Mutating a nanobody against a bacterial sensor protein

The target is a putative PAS/PAC sensor protein from bacteria: MTKAAMKTLSDMKQETDVPVVITDEQGFVTYVNDRFTSVFGWSMAEINGQIITVVIPEGFHAPHHLGFSRFLSTENSTILNHPLHLVGITKDGLEIQAEHLIMAEKHQGEWVFMAMLRPL

The starting nanobody, numbered sequentially along its chain: QVQLQESGGGLVQAGDSLRLSCAASGRISSNYIVGWFRQAPGKEREFVAASVFEDFYADSVKGRFTISRNNAKNTVYLQMNSLKPEDTAVYYCVAVPVFGFADVYDPDAYDYWGQGTQVTVSS

Computed backbone of the complex, before any changes:
């Protein structure tokens, strides 16, 4: 298994061509780039402080919350740092199939979660 | 909610092959990690295989077992070749949405479990 395409928080904030979203440890959005806004319809002002599940179909919200809580407890994941074909939801409710590259960094004892969401 | 139902278990001789099937009641897609665990009498649940961006196998089954999935049919398979008596167990189909950052090897990471199918391999 390779760890190709690992990126840092700085790399993610410099990305302009692929939608990027960053959340705090509790999953609340702290940053999106302009490409994210173009594709998913949320401005930074609108989505800042919203829970990340607003970009996930409603049927996956509960499983996401459970898995997120489990990760915070165990700090083990097989799927981070690997491209995954997952569904996303725009502000207007449109489903988009996208390649997700999800990463996490620990900063001052707290997790920061980052994702690149390339539309397919 | 996803419900999982295994089939294809049975009694076989060492060296035989079996193919387990797992039917899902809800849509299984690339948004899900799918896998198989097994439990022999008196033992802990043991990871067998999982499929997400690639296929993962326990060392004890590598080269003998193959996981596959047909998302259009909502079905997960486990092809088991060169069966050994130590493969005797109840086999469970498992699944969880990828969105939760799962560790595929951890049985507690999976939200959905089938009822299990018995595989018995006689020597």

All structures and binding effects here are predicted by computation, not measured in a laboratory.

The first candidate is E54D, which shortens a CDR2 glutamate that has no steady contact with the target. If tested, it should come out about level with the starting design. Asp54 finds no lasting partner either, so the length of this acid probably matters little. The starting sequence remains the working design.

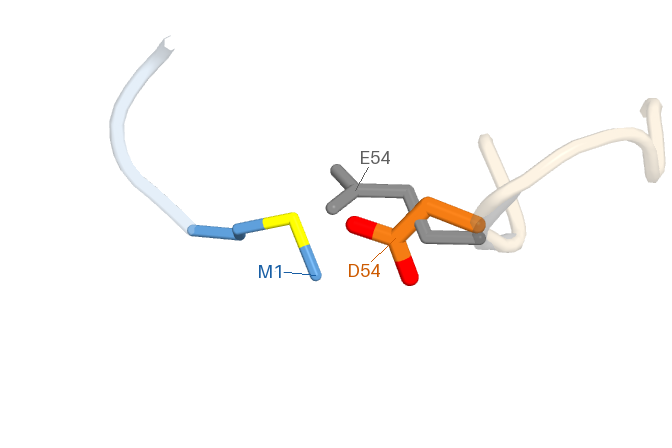
E54D near the target's Met1, with the old side chain gray, the new one orange and target residues blue. Throughout, dashed lines are the polar contacts of just the one model drawn; only those that persist from model to model count as bonds in the text.

The next candidate combines Y32D and F56M. Tyr32 in CDR1 rests against the target's Phe60, and Phe56 in CDR2 against its Thr78. Our model suggests that the pair severely hinders recognition. No reliable bound structure emerges. Removing both aromatic rings may cost too much packing, but we cannot apportion the loss.

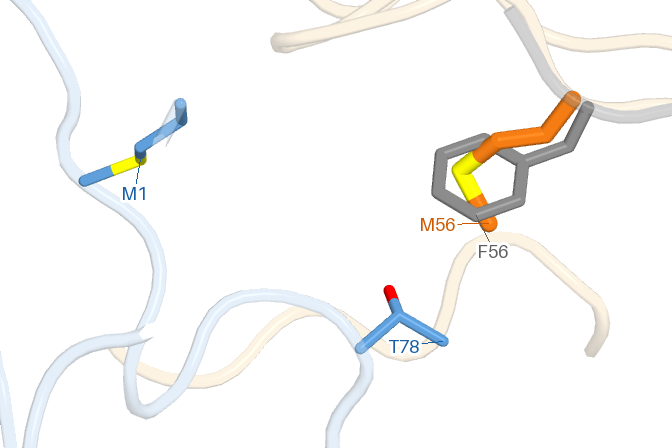
F56M with the target's Met1 and Thr78.

F53T replaces a CDR2 ring that lies on the target's Ile79, His82 and Leu84. The binder is predicted to underperform the working design. Thr53 touches target residues Pro83, Leu84 and His85 and hydrogen-bonds to the His85 backbone, while the binder's Val98 loses Ile79 and Leu84. The new bond apparently cannot make up for the lost hydrophobic packing.

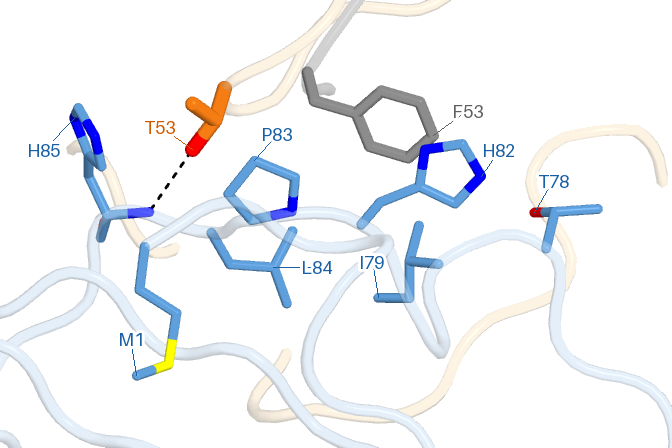
F53T with the target's Ile79, His82, Pro83, Leu84 and His85.

Now take F53Y with G100A. Phe53 covers that same patch, and Gly100 in CDR3 only grazes the target's Pro63, His64, Gly67 and Phe68. When you put both into the binder, predicted affinity rises. Tyr53 packs against the target's Thr78, His82 and Leu84, hydrogen-bonding to His82 and the Thr78 backbone, and Ala100 meets Pro63. Tyrosine plausibly helps by keeping the ring while adding a hydroxyl, though alanine may contribute too. Both mutations enter the working design.

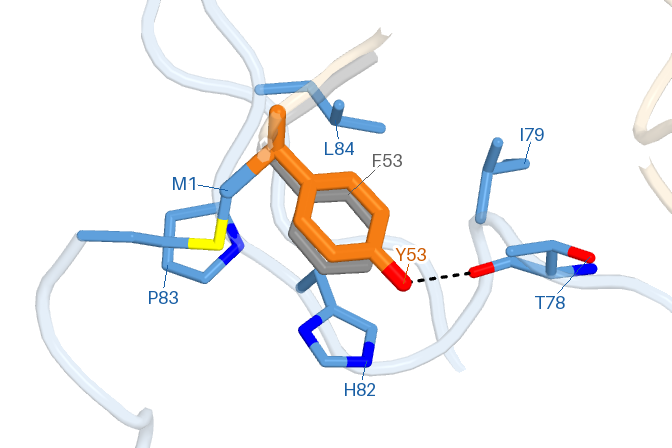
F53Y with the target's Thr78, Ile79, His82 and Leu84.

V98W enlarges a CDR3 valine nestled against the target's Ile79, Leu84 and Leu86. If tested, it should come out far behind the working design. Trp98 keeps those partners and reaches the target's Ile102, but the binder's Phe99 loses Phe60 and Val87, and Tyr53 loses its packing on Thr78. The bulky ring probably displaces its neighbors.

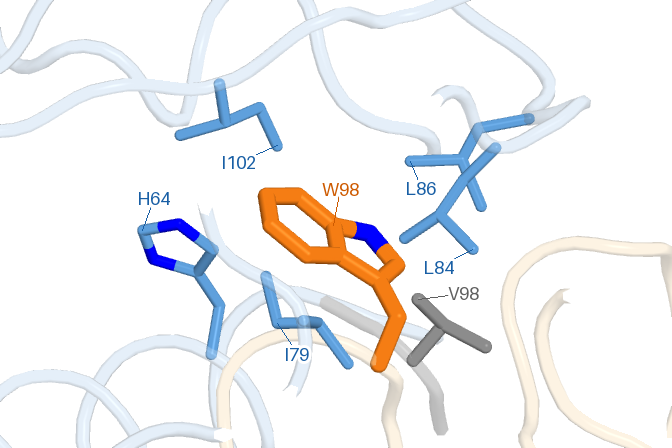
V98W with the target's Ile79, Leu84, Leu86 and Ile102.

Y53N exchanges the tyrosine on the target's Thr78, His82 and Leu84 for a small amide. Our model suggests that this greatly weakens recognition. Asn53 retains only Leu84 and hydrogen-bonds to the target's Pro83 backbone. As with threonine, a polar group seems a poor substitute for a ring here.

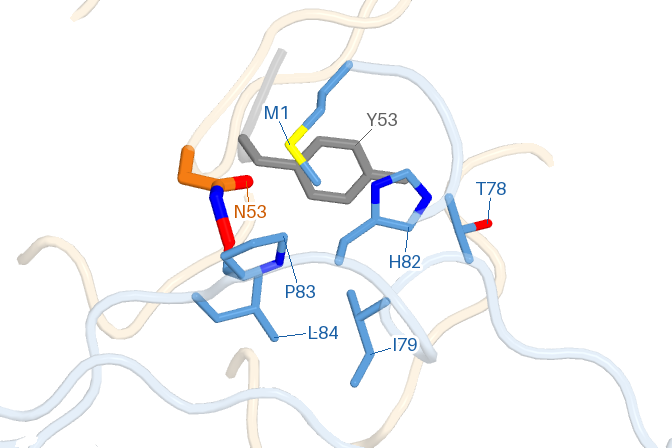
Y53N with the target's Thr78, His82, Pro83 and Leu84.

F99L and V104Q both alter CDR3. Phe99 sits among the target's Ile56, Phe60, His64, Leu86 and Val87, while Val104 touches Thr78 and bonds to it through the backbone. This binder is predicted to underperform the working design by a wide margin. Gln104 still engages Thr78, but Leu99 reaches only His64 and Leu86. An underfilled pocket is the likely cost, although neither mutation is tried alone.

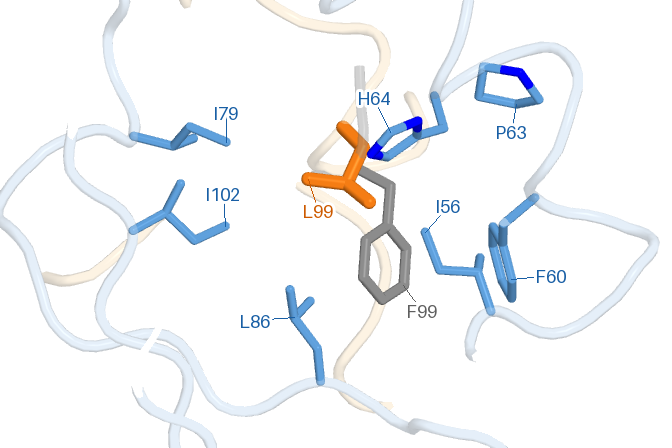
F99L with the target's Ile56, Phe60, His64 and Leu86.

Y32W enlarges the CDR1 ring that leans on the target's Phe60. With it in the binder, predicted affinity roughly holds. Trp32 touches Phe60 and nothing new, suggesting that either ring serves. The working design keeps tyrosine.

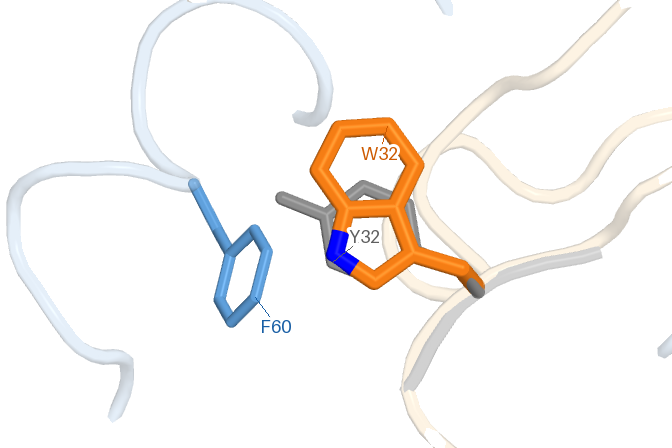
Y32W with the target's Phe60.

F101D puts an acid in place of a CDR3 ring that contacts the target's His64, Leu80 and Ile102, and whose backbone bonds to Ser77. If tested, it should come out ahead of the working design. Asp101 lies against the target's Ser77 and Ile79, hydrogen-bonding to Ser77 and the backbone of Thr78 and Ile79. The binder's Ala100 also gains a backbone bond to Arg70. A carboxylate is well suited to accepting hydrogen bonds from a loop's exposed amides, which probably outweighs the lost packing. Asp101 is carried forward.

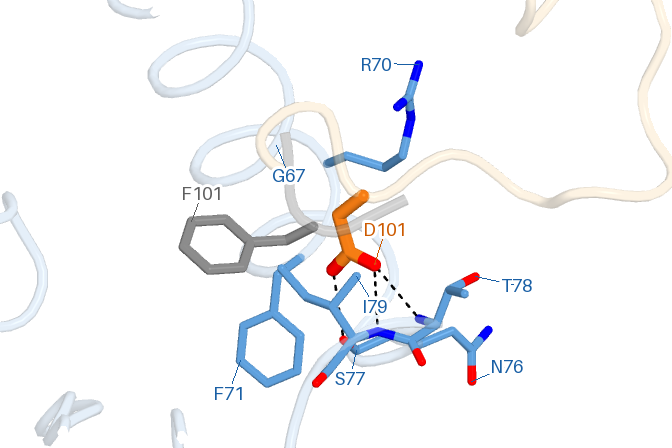
F101D with the target's Arg70, Ser77, Thr78 and Ile79.

Next come N31F and A100M. Asn31 in CDR1 touches the target's Phe60 and Val87 and hydrogen-bonds to the Val87 backbone. Ala100 touches Pro63 and has its backbone bond to Arg70. Our model suggests that the pair strongly hinders recognition. Phe31 adds the target's Pro57 and Leu86, and Met100 adds Leu66, but the bond to Val87 disappears. That loss, or crowding by either larger side chain, could be responsible.

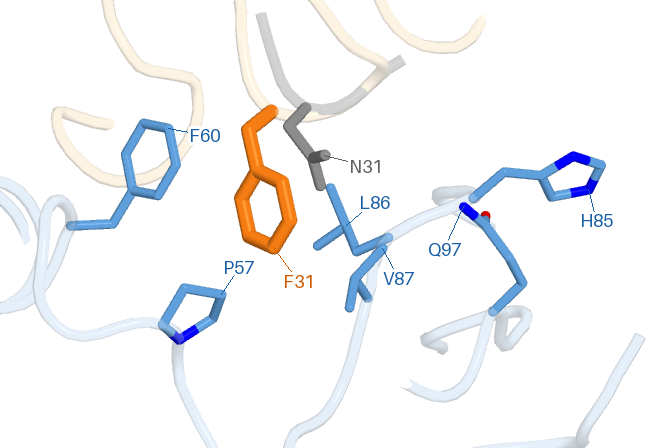
N31F with the target's Pro57, Phe60, Leu86 and Val87.

Y32R and D101W change the ring on the target's Phe60 and the acid bonded to its Ser77 loop. The binder is expected to underperform the working design. Arg32 hardly reaches Phe60. Trp101 makes broad hydrophobic contact, including the target's Phe68, Phe71 and Phe113, but gives up the carboxylate's bonds. The added packing seems not to repay the combined losses.

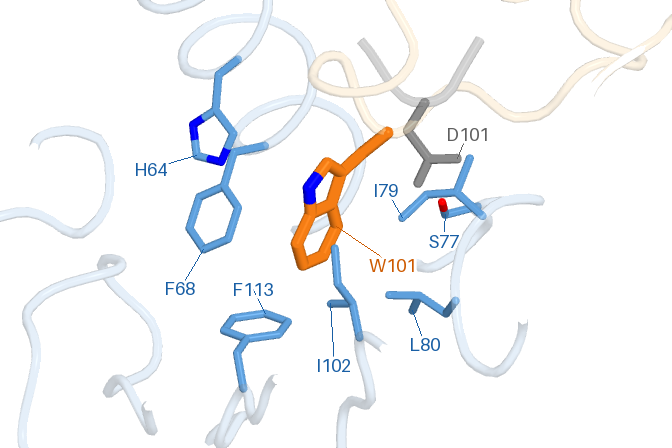
D101W with the target's Phe68, Ser77, Ile79, Leu80 and Phe113.

R27L removes a CDR1 arginine that now forms a salt bridge with the target's Glu95, and A100L enlarges the alanine beside the target's Pro63 and Arg70. When you put both in, predicted affinity falls sharply. Leu27 has no steady partner, and Leu100 reaches the target's Leu66 but loses the bond to Arg70. The broken salt bridge may matter, as may bulk at position 100.

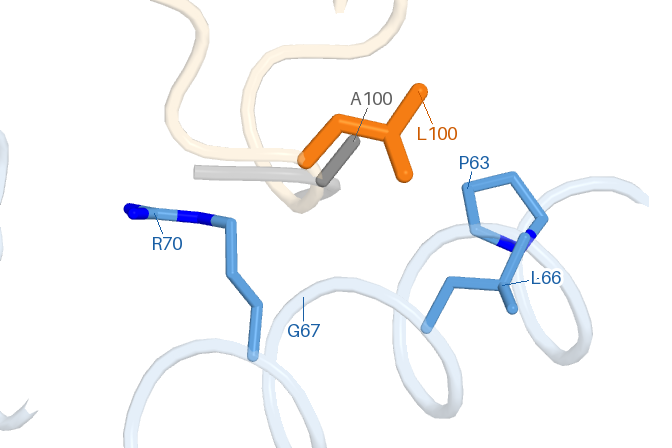
A100L with the target's Pro63, Leu66, Gly67 and Arg70.

D101F and A102L alter the acid on the target's Ser77 loop and the adjacent alanine, whose backbone bonds to Thr78. If tested, this candidate should finish far behind the working design. The binder shifts on the target: Phe101 lies against Gly67, Phe68, Phe71 and Phe113, and the binder's Ser30 lets go of His85. Leu102 still bonds to Thr78, so losing the aspartate anchor is a plausible cause, though not an isolated one.

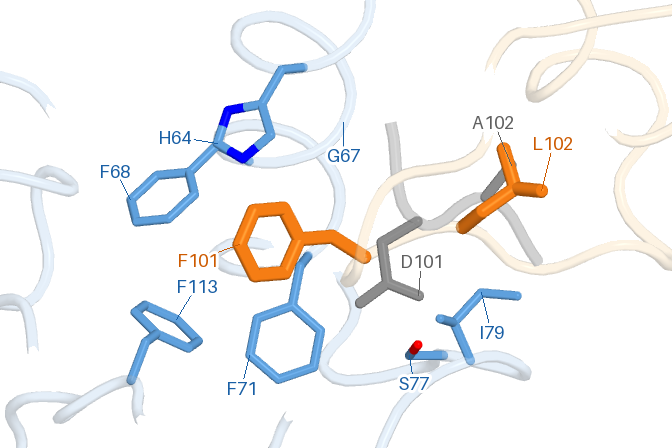
D101F and A102L with the target's Gly67, Phe68, Phe71, Ser77 and Phe113, the old binder laid onto the new pose.

Consider F99W with A102I. Phe99 currently contacts the target's Ile56, Phe60, Pro63, His64 and Leu86, and Ala102 makes its backbone bond to Thr78. Our model suggests that the pair enhances recognition. Trp99 keeps all those partners and extends to the target's His100 and Ile102, while the binder's new Ile102 simply preserves the backbone bond. A better-filled pocket is the likely explanation, but the credit belongs to the pair. Both join the working design.

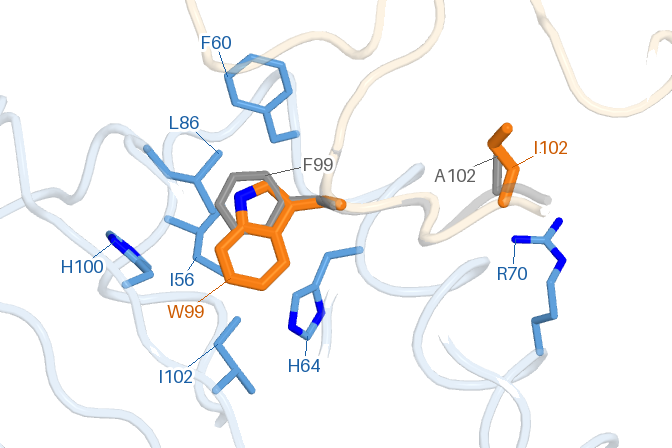
F99W and A102I with the target's Ile56, Phe60, His64, Leu86, His100 and Ile102.

V98P replaces the valine on the target's Ile79, Leu84 and Leu86. The binder is predicted to fall far short of the working design, and it cannot be placed on the target with confidence. Proline restricts the backbone and, directly after the binder's Pro97, may distort CDR3.

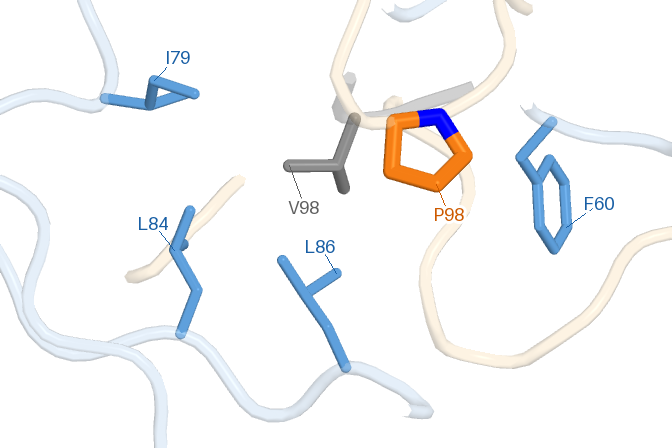
V98P with the target's Phe60, Ile79, Leu84 and Leu86.

Y32R with V98T changes the ring on the target's Phe60 and the valine on its Ile79, Leu84 and Leu86. With both in place, expected affinity drops steeply, and the binding mode is uncertain. Threonine resembles valine in shape but would bring a hydroxyl into a greasy patch. Losing the ring at position 32 may add to the cost.

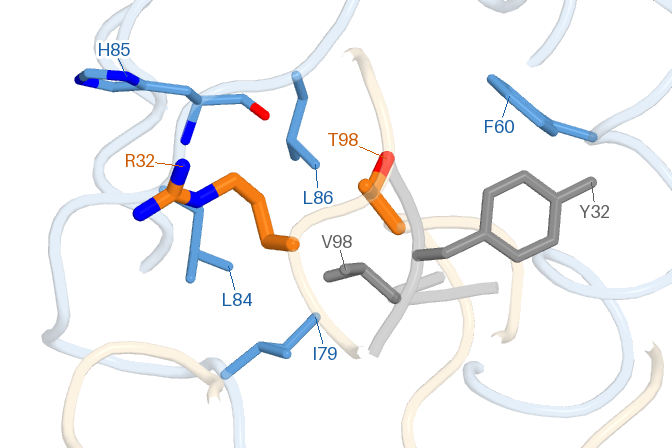
V98T and Y32R with the target's Phe60, Ile79, Leu84 and Leu86.

D101Y and I102F place rings where the binder hydrogen-bonds to the target's Ser77, Thr78 and Ile79. If tested, the pair should land far behind the working design. Tyr101 merely touches Thr78, Phe102 rests on the target's Arg70, and neither position keeps its hydrogen bonds. The loop again appears to prefer polar partners.

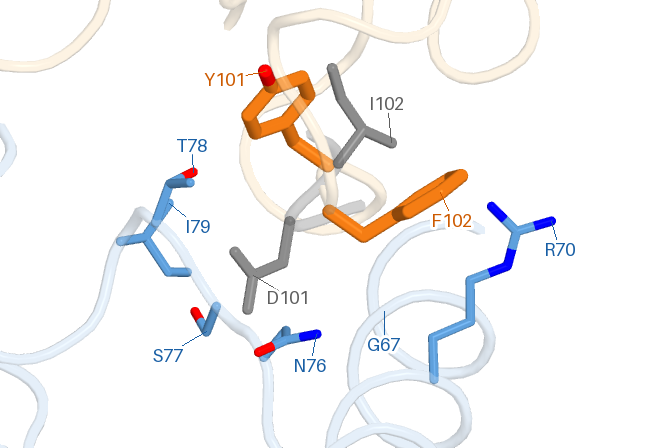
D101Y and I102F with the target's Arg70, Ser77, Thr78 and Ile79.

N31F and W99M replace the asparagine bonded to the target's Val87 and the tryptophan in the pocket around its Phe60, His64 and Leu86. Our model suggests that together they badly impair recognition. No dependable complex is predicted, so we can only infer that the lost hydrogen bond, the smaller side chain at 99, or both are costly.

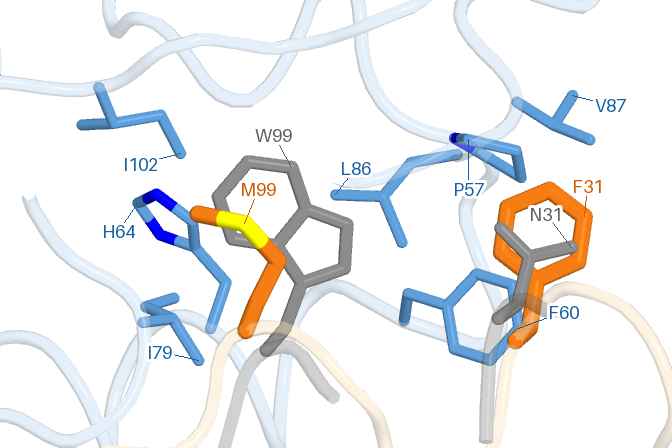
W99M and N31F with the target's Phe60, His64, Leu86 and Val87, the variant laid onto the earlier design's pose.

The best design overall carries F53Y, F99W, G100A, F101D and A102I. It is predicted to bind far better than the start, with a confidently modelled interface: QVQLQESGGGLVQAGDSLRLSCAASGRISSNYIVGWFRQAPGKEREFVAASVYEDFYADSVKGRFTISRNNAKNTVYLQMNSLKPEDTAVYYCVAVPVWADIDVYDPDAYDYWGQGTQVTVSS

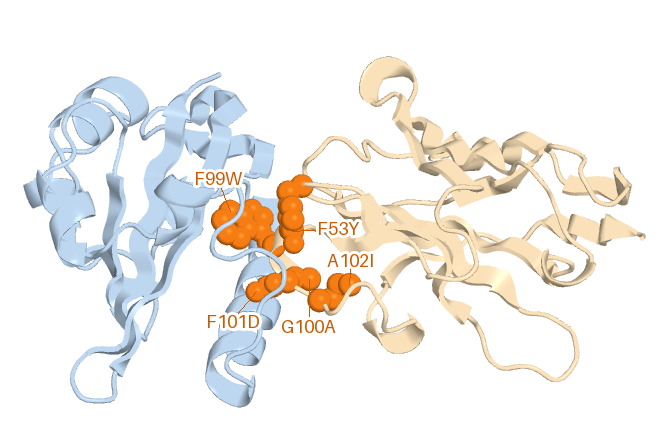
The final complex, target pale blue and binder pale orange, with side chains that differ from the start as orange spheres.

The predictions favor a hydrophobic center flanked by hydrogen bonds. In the binder, position 99 wants a large aromatic, with tryptophan spanning the target's pocket from Phe60 to Ile102, while position 98 wants a compact, nonpolar valine against Ile79, Leu84 and Leu86. Aspartate at 101 suits the target's Ser77 to Ile79 loop, supported by backbone bonds from binder positions 100 and 102. Position 53 favors a ring, such as tyrosine, on the target's His82 and Leu84. In CDR1, the predictions favor keeping an aromatic at 32 against Phe60 and Asn31 bonded to Val87.

They disfavor small polar residues at 53, tryptophan or proline at 98, and phenylalanine in place of Asp101. On the weaker evidence of paired mutations, also avoid charge at 32, threonine at 98, smaller side chains at 99, bulk at 31 or 100, and other rings at 101. Extra contacts are a poor bargain when they appear to cost an existing anchor.